Engineer: The target is a SpoVG family protein from Devosia, with this sequence: MRVIQTHLMAPSGHRTGHTCLGFFDLELSSNVRLYKIALLRMRDGRFRSVAPYAGKNLAATFSPALAERITALALDAFGEHAHAA

The starting binder is a nanobody, numbered sequentially along its chain: QVQLVESGGGLVQAGGSLRLSCAASERISSFKTFGWFRQAPGKEREFVAAIYLVFNLADYADSVKGRFTISRDNNKNTISLQMNSLKPEDTAVYYCAAAKRILLYLTPEKFDHWGQGTQVTVSS

Here is the predicted structure of the unmutated complex.
């Protein structure tokens, strides 16, 4: 499981207190790639990854354990891209 | 061989303010996470504040939120901690810490580089 690409966003606050930090593409396995996963900063200070949308609906959901692993990989990848920028 | 050096500690009356600075031996832009920790005598080192440079985001311990502000100064190559409305409970040695990656958990063992510490004493 690895991050393919990241897109850093300018911070945009919500009235509910979470902020979208950017989007990333993920190779979940050799057979599955997901595009445009959102990285959020939650009001309590935690990071969260949200599965992509297909139109108005979520295209997938992640179990809590998988979401935590995905978020850790996303943070590493965003760190590397800031160096490259 | 990264070196971090804290400054700005001292003695201050309760309700007063201090500004700590952390100078780094290389450009602060080469790091991803900076943190401030503190340790009172007989206690464990505790998290105070962090800044995620890539996101320009700050995080604070509940006990200091609204009173302390972490910030960066690219011109001086420093990370600062503005401490307002100080209380005797804030008395501790304050440490600057840094990591070359974005940290998911802001615990002492995750940080790779540490300063020597600066004493802050808040009298009643």
């Amino acid at each position: 499981m690895r991050v393919i690409q990241t897109h850093l966003m300018a911070p945009s606050g919500h009235r509910t207190g979470h902020t979208c930090l950017g989007f990333f593409d993920l190779e979940l396995s050799s057979n599955v790639r997901l595009y445009k996963i959102a990285l959020l900063r939650m009001r309590d200070g935690r990071f969260r990854s949200v599965a992509p949308y297909a139109g108005k609906n979520l295209a997938a959901t992640f179990s809590p354990a998988l979401a935590e692993r995905i978020t850790a990989l996303a943070l590493d990848a965003f760190g590397e891209h800031a160096h490259a920028a | 061989q990264v070196q971090l050096v804290e400054s700005g500690g001292g003695l201050v009356q309760a309700g007063g303010s201090l500004r700590l600075s952390c100078a780094a031996s290389e450009r602060i832009s080469s790091f991803k996470t900076f943190g401030w920790f503190r340790q009172a005598p007989g206690k464990e080192r505790e998290f105070v504040a962090a800044i995620y440079l890539v996101f320009n985001l700050a995080d604070y311990a509940d006990s200091v939120k609204g009173r302390f502000t972490i910030s960066r100064d690219n011109n001086k190559n420093t990370i600062s901690l503005q401490m307002n409305s100080l209380k005797p409970e804030d008395t501790a040695v304050y440490y600057c810490a840094a990591a070359k990656r974005i940290l998911l958990y802001l615990t002492p063992e995750k940080f790779d580089h540490w300063g020597q510490g600066t004493q802050v004493t808040v009298s009643s």

Analyst: Every structure and binding effect discussed here is a computational prediction, not a measurement.

Engineer: How does the binder replacement F55L alter the interaction with the target?

Analyst: The predicted interaction is diminished. The binder's Phe55, in CDR2, rests against a hydrophobic patch formed by target Leu8, Leu21, Leu39, Phe47, Leu75 and Phe78. With leucine, no reliable bound arrangement emerges, perhaps because the smaller side chain cannot cover what the ring does. The starting design remains the running best.

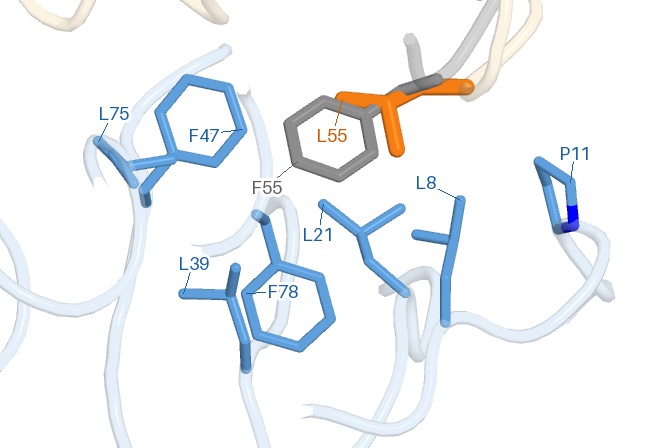
F55L, with the old side chain in gray, the new one in orange, and target residues including Leu8, Leu21, Leu39 and Phe78 in blue. Each close-up shows one of several predicted models, with close polar atoms joined by dashes; the text follows the consensus of the predictions, so the two can differ.

Engineer: Does L57D compromise recognition of the target?

Analyst: Yes, recognition is predicted to suffer, so Leu57 stays. This CDR2 residue lies against target Leu21 and Arg41. Aspartate could in principle pair with the arginine, but the mutant cannot be placed with confidence. Losing nonpolar contact and putting a charge beside Leu21 may both be costly.

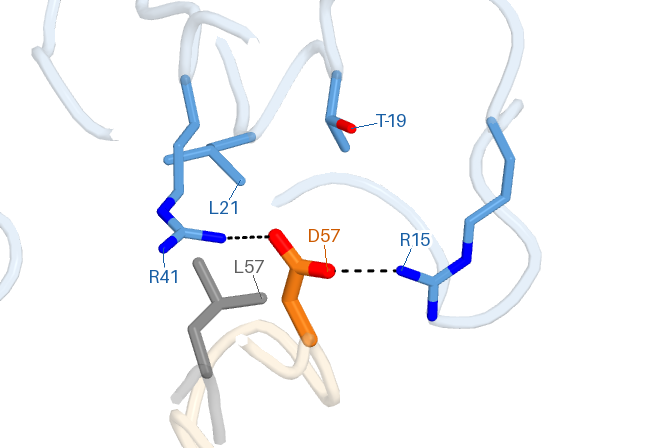
L57D with target Arg15, Thr19, Leu21 and Arg41.

Engineer: Does L104S make the nanobody bind better?

Analyst: Yes, predicted binding goes up, and this mutant becomes the running best. Leu104 in CDR3 presses against target Phe47 and Leu75, whereas serine only grazes them. Reduced contact does not explain the gain, though a small polar residue might let the loop settle more comfortably.

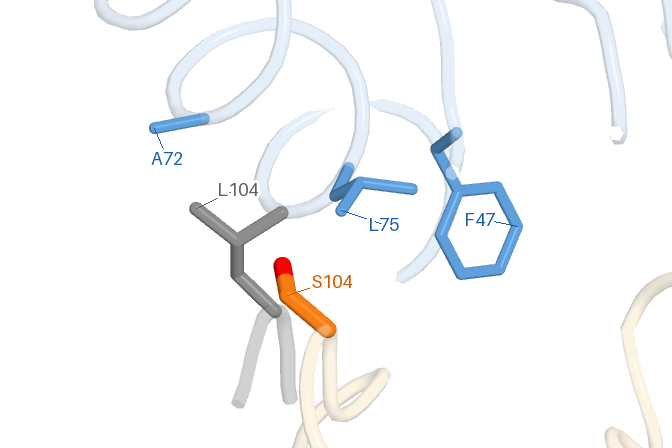
L104S with target Phe47, Ala72 and Leu75.

Engineer: With Ser104 in place, is F55W a favourable change for binding?

Analyst: It is predicted to be neutral, and Phe55 stays. Tryptophan keeps the contacts with target Leu8, Leu21, Leu39 and Phe78, reaches Pro11 and hydrogen-bonds to the Leu21 backbone, but gives up Phe47 and Leu75. The patch seems to accept another aromatic side chain, with gains and losses roughly cancelling.

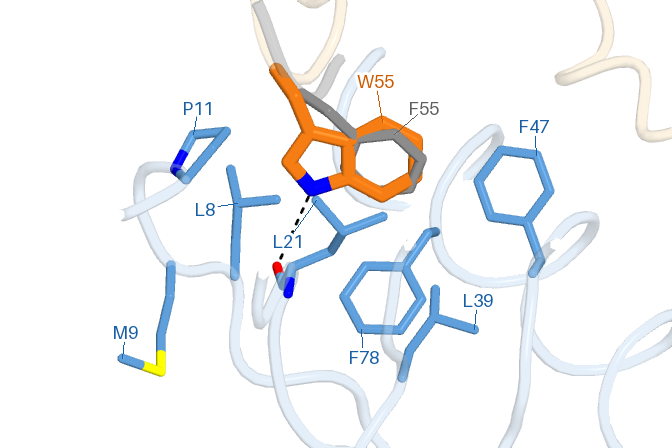
F55W with target residues including Leu8, Pro11, Leu21 and Phe78.

Engineer: Would the I102Y mutant bind more weakly than the running best, or more strongly?

Analyst: Far more weakly, by the prediction, so it is dropped. Ile102 in CDR3 sits against target Leu75, Phe78 and Gly79, and with tyrosine there is no dependable model of the complex. A plausible reading is that the long ring is too bulky so near the target's backbone.

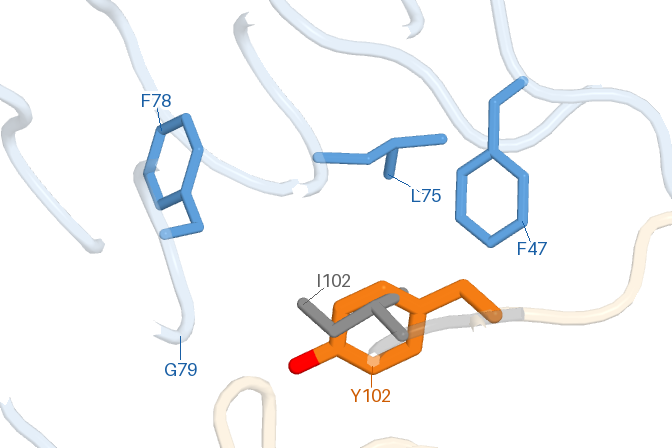
I102Y with target Phe47, Leu75, Phe78 and Gly79.

Engineer: What does S29T do to the interaction?

Analyst: It leaves the computed interaction essentially unaltered and is not kept. Ser29 in CDR1 only brushes target His83, and threonine makes no lasting contact, so the added methyl group apparently has nothing to engage.

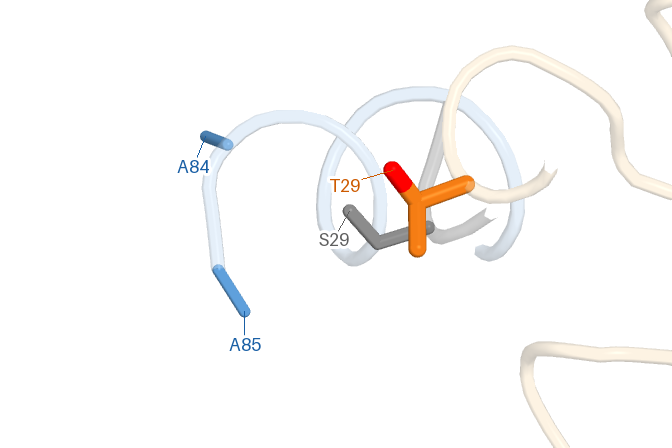
S29T with target Ala84 and Ala85.

Engineer: Is recognition compromised by L103P?

Analyst: Yes, modelled recognition is poorer, so Leu103 stays. This CDR3 leucine just skims target Phe47, and proline skims both Phe47 and Leu75. However, the binder's neighbouring Ile102 loses its contact with target Phe78. Proline restricts the backbone, so it may bend the loop away from a useful shape.

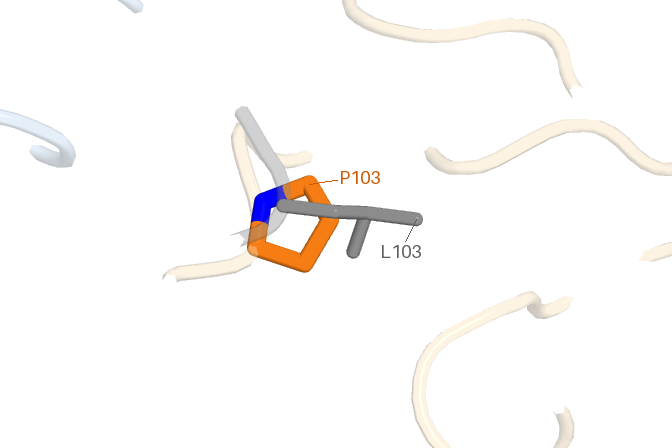
L103P, with no target residue near enough to be drawn.

Engineer: Does F55M improve binding?

Analyst: No, this mutant is expected to bind far worse and is set aside. Phenylalanine spans the target's cluster of leucines and phenylalanines, while methionine yields no convincing placement. It is hydrophobic but flexible, which suggests that the patch needs a flat, rigid surface as well as nonpolar character.

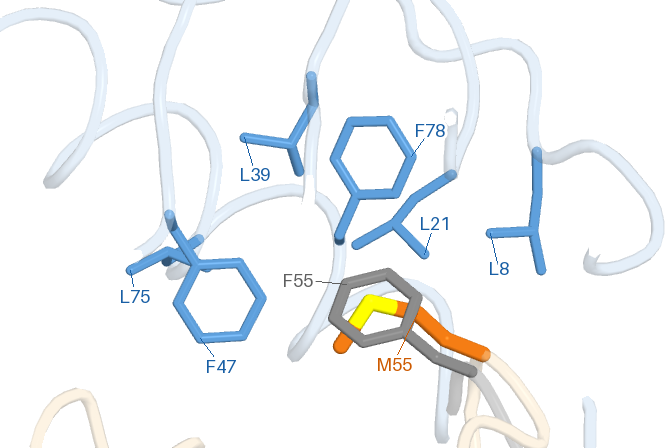
F55M with target Leu8, Leu21, Leu39, Phe47, Leu75 and Phe78.

Engineer: Could you say whether S29I is favourable?

Analyst: It is computed to be neither favourable nor harmful, and Ser29 remains. Serine's faint touch on target His83 disappears, and isoleucine finds no stable partner. The position is probably too peripheral for a larger hydrophobic group to matter.

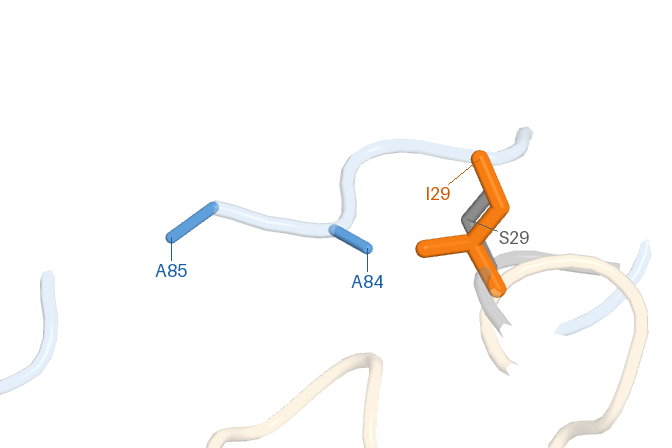
S29I with target Ala84 and Ala85.

Engineer: Against the running best, would I102N bind more weakly or more strongly?

Analyst: More strongly, according to the prediction. Isoleucine lies against target Leu75, Phe78 and Gly79. Asparagine still leans on Leu75 and adds hydrogen bonds to the backbones of Leu75 and Phe78. A compact amide seems well suited to this spot, where a target helix gives way to a loop and backbone groups can be available.

Engineer: Does anything else shift?

Analyst: The binder's Lys32 gains a hydrogen bond to the target's Phe78 backbone and a salt bridge with Glu80. Binder Val54 trades target Ala82 for Phe78, and binder Phe55 loses target Phe47. The benefit may therefore come partly from this wider adjustment. The running best is now I102N/L104S.

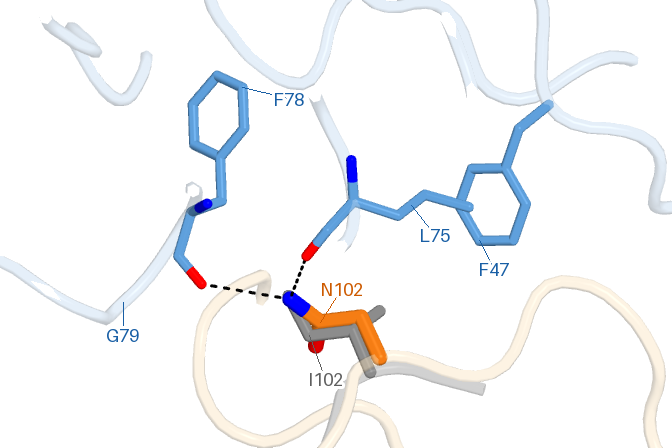
I102N with target Phe47, Leu75, Phe78 and Gly79.

Engineer: How does Y52W alter the interaction?

Analyst: The predicted interaction is enhanced. Tyr52 in CDR2 contacts target Phe47, and tryptophan holds that contact while also reaching Arg41. Its broader ring system probably offers a good surface for both the phenyl ring and the arginine. Y52W joins the running best.

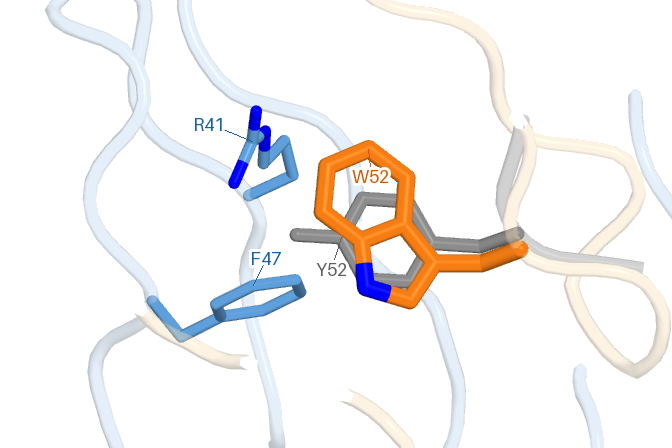
Y52W with target Arg41 and Phe47.

Engineer: Does F31I compromise recognition?

Analyst: No, modelled recognition is about the same. Neither residue at this CDR1 position holds a steady contact with the target. The binder's adjacent Lys32 loses its hydrogen bond to the target's Phe78 backbone and its contact with Gly79, at no evident cost. The replacement is not carried forward.

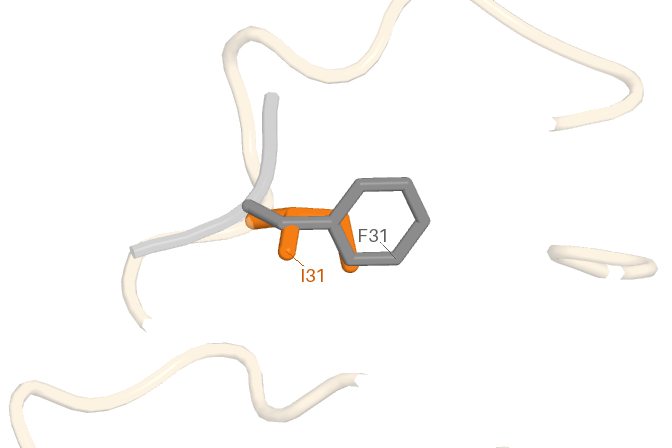
F31I, with no target residue within drawing range.

Engineer: Does Y105R make it bind better?

Analyst: No, predicted binding stays about level, so Tyr105 is retained. This CDR3 tyrosine hydrogen-bonds to target Glu68 in the starting design, but has no persistent contact in the running best. Arginine makes none either, although its charge is opposite to that of Glu68.

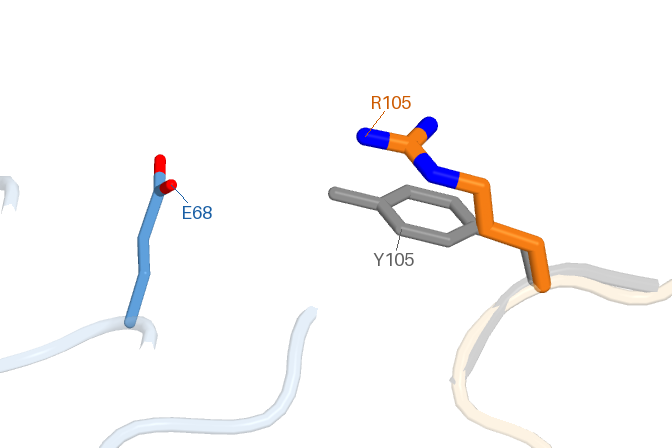
Y105R with target Glu68.

Engineer: Is F55V a favourable replacement?

Analyst: No, it is predicted to be strongly unfavourable and is discarded. In the running best, Phe55 nestles among target Leu8, Leu21, Leu39, Leu75 and Phe78. The valine mutant has no trustworthy bound structure, and its short, branched side chain presumably cannot reach across that patch.

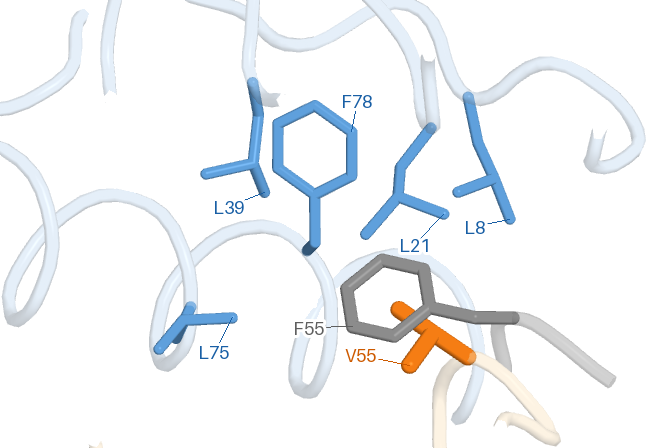
F55V with target Leu8, Leu21, Leu39, Leu75 and Phe78.

Engineer: Would W52M be a weaker binder than the running best, or a stronger one?

Analyst: Weaker, as modelled, so Trp52 stays. Methionine keeps target Phe47 but loses Arg41. Elsewhere, binder Ser104 gains contact with target Phe47, while binder Phe55 loses target Leu75. This supports the idea that a broad ring helps by touching Arg41 and Phe47 together.

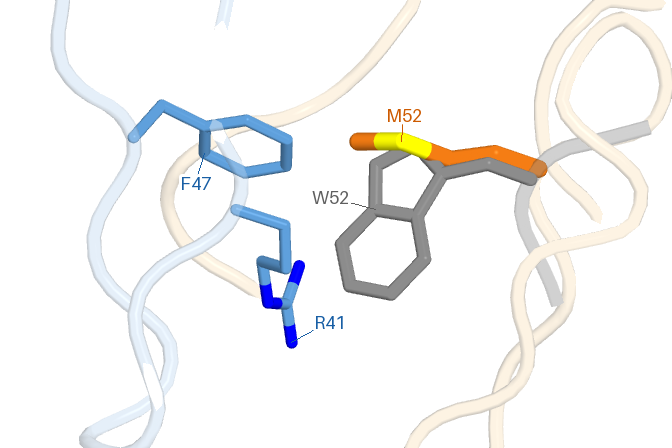
W52M with target Arg41 and Phe47.

Engineer: What effect does F55N have on the interaction?

Analyst: The computed interaction is greatly diminished, and the running best stands. Phenylalanine covers the target's hydrophobic patch, whereas asparagine leaves the binder's placement uncertain. A small polar amide likely fills little of that space and sheds water without finding enough hydrogen-bond partners.

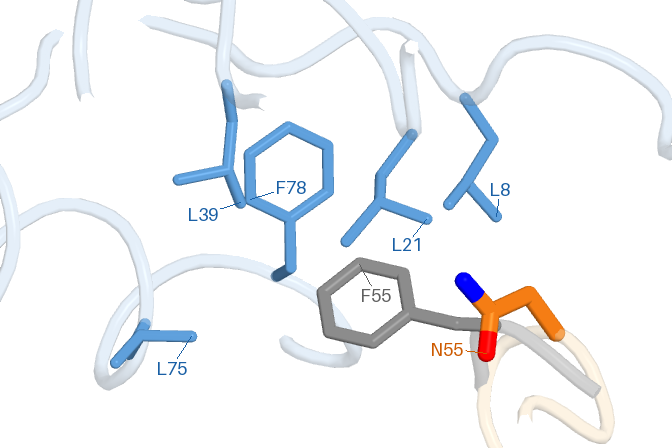
F55N laid onto the earlier design's pose, with target Leu8, Leu21, Leu39, Leu75 and Phe78.

Engineer: Which design is best overall?

Analyst: Y52W/I102N/L104S, which is predicted to bind far better than the start, with moderate confidence in its modelled interface. Its sequence is: QVQLVESGGGLVQAGGSLRLSCAASERISSFKTFGWFRQAPGKEREFVAAIWLVFNLADYADSVKGRFTISRDNNKNTISLQMNSLKPEDTAVYYCAAAKRNLSYLTPEKFDHWGQGTQVTVSS

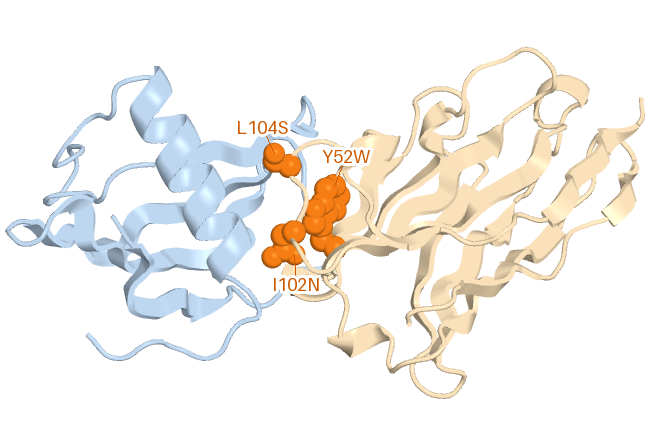
The whole final complex, with the target in pale blue, the binder in pale orange and the side chains of Y52W/I102N/L104S as orange spheres.

Engineer: What does this target want from a binder?

Analyst: The predictions favour an aromatic residue at binder position 55, against target Leu8, Leu21, Leu39, Leu75 and Phe78. Phenylalanine serves, and tryptophan does about as well. Around it, they favour tryptophan at 52 and leucine at 57, both against target Arg41 and Phe47. In the final model, binder Val54 adds nonpolar contact and Asp59 forms a salt bridge with target Arg41, though neither is tested by a replacement.

In CDR3, they favour serine over leucine at 104 and a compact amide at 102 that bonds to the target's backbone. Nearby, binder Lys32 pairs with target Glu80 and bonds to the backbones of Asp76 and Phe78. The replacements tried at binder positions 29, 31 and 105 make little predicted difference. The predictions argue against non-aromatic residues at 55, aspartate at 57, methionine in place of tryptophan at 52, tyrosine at 102 and proline at 103.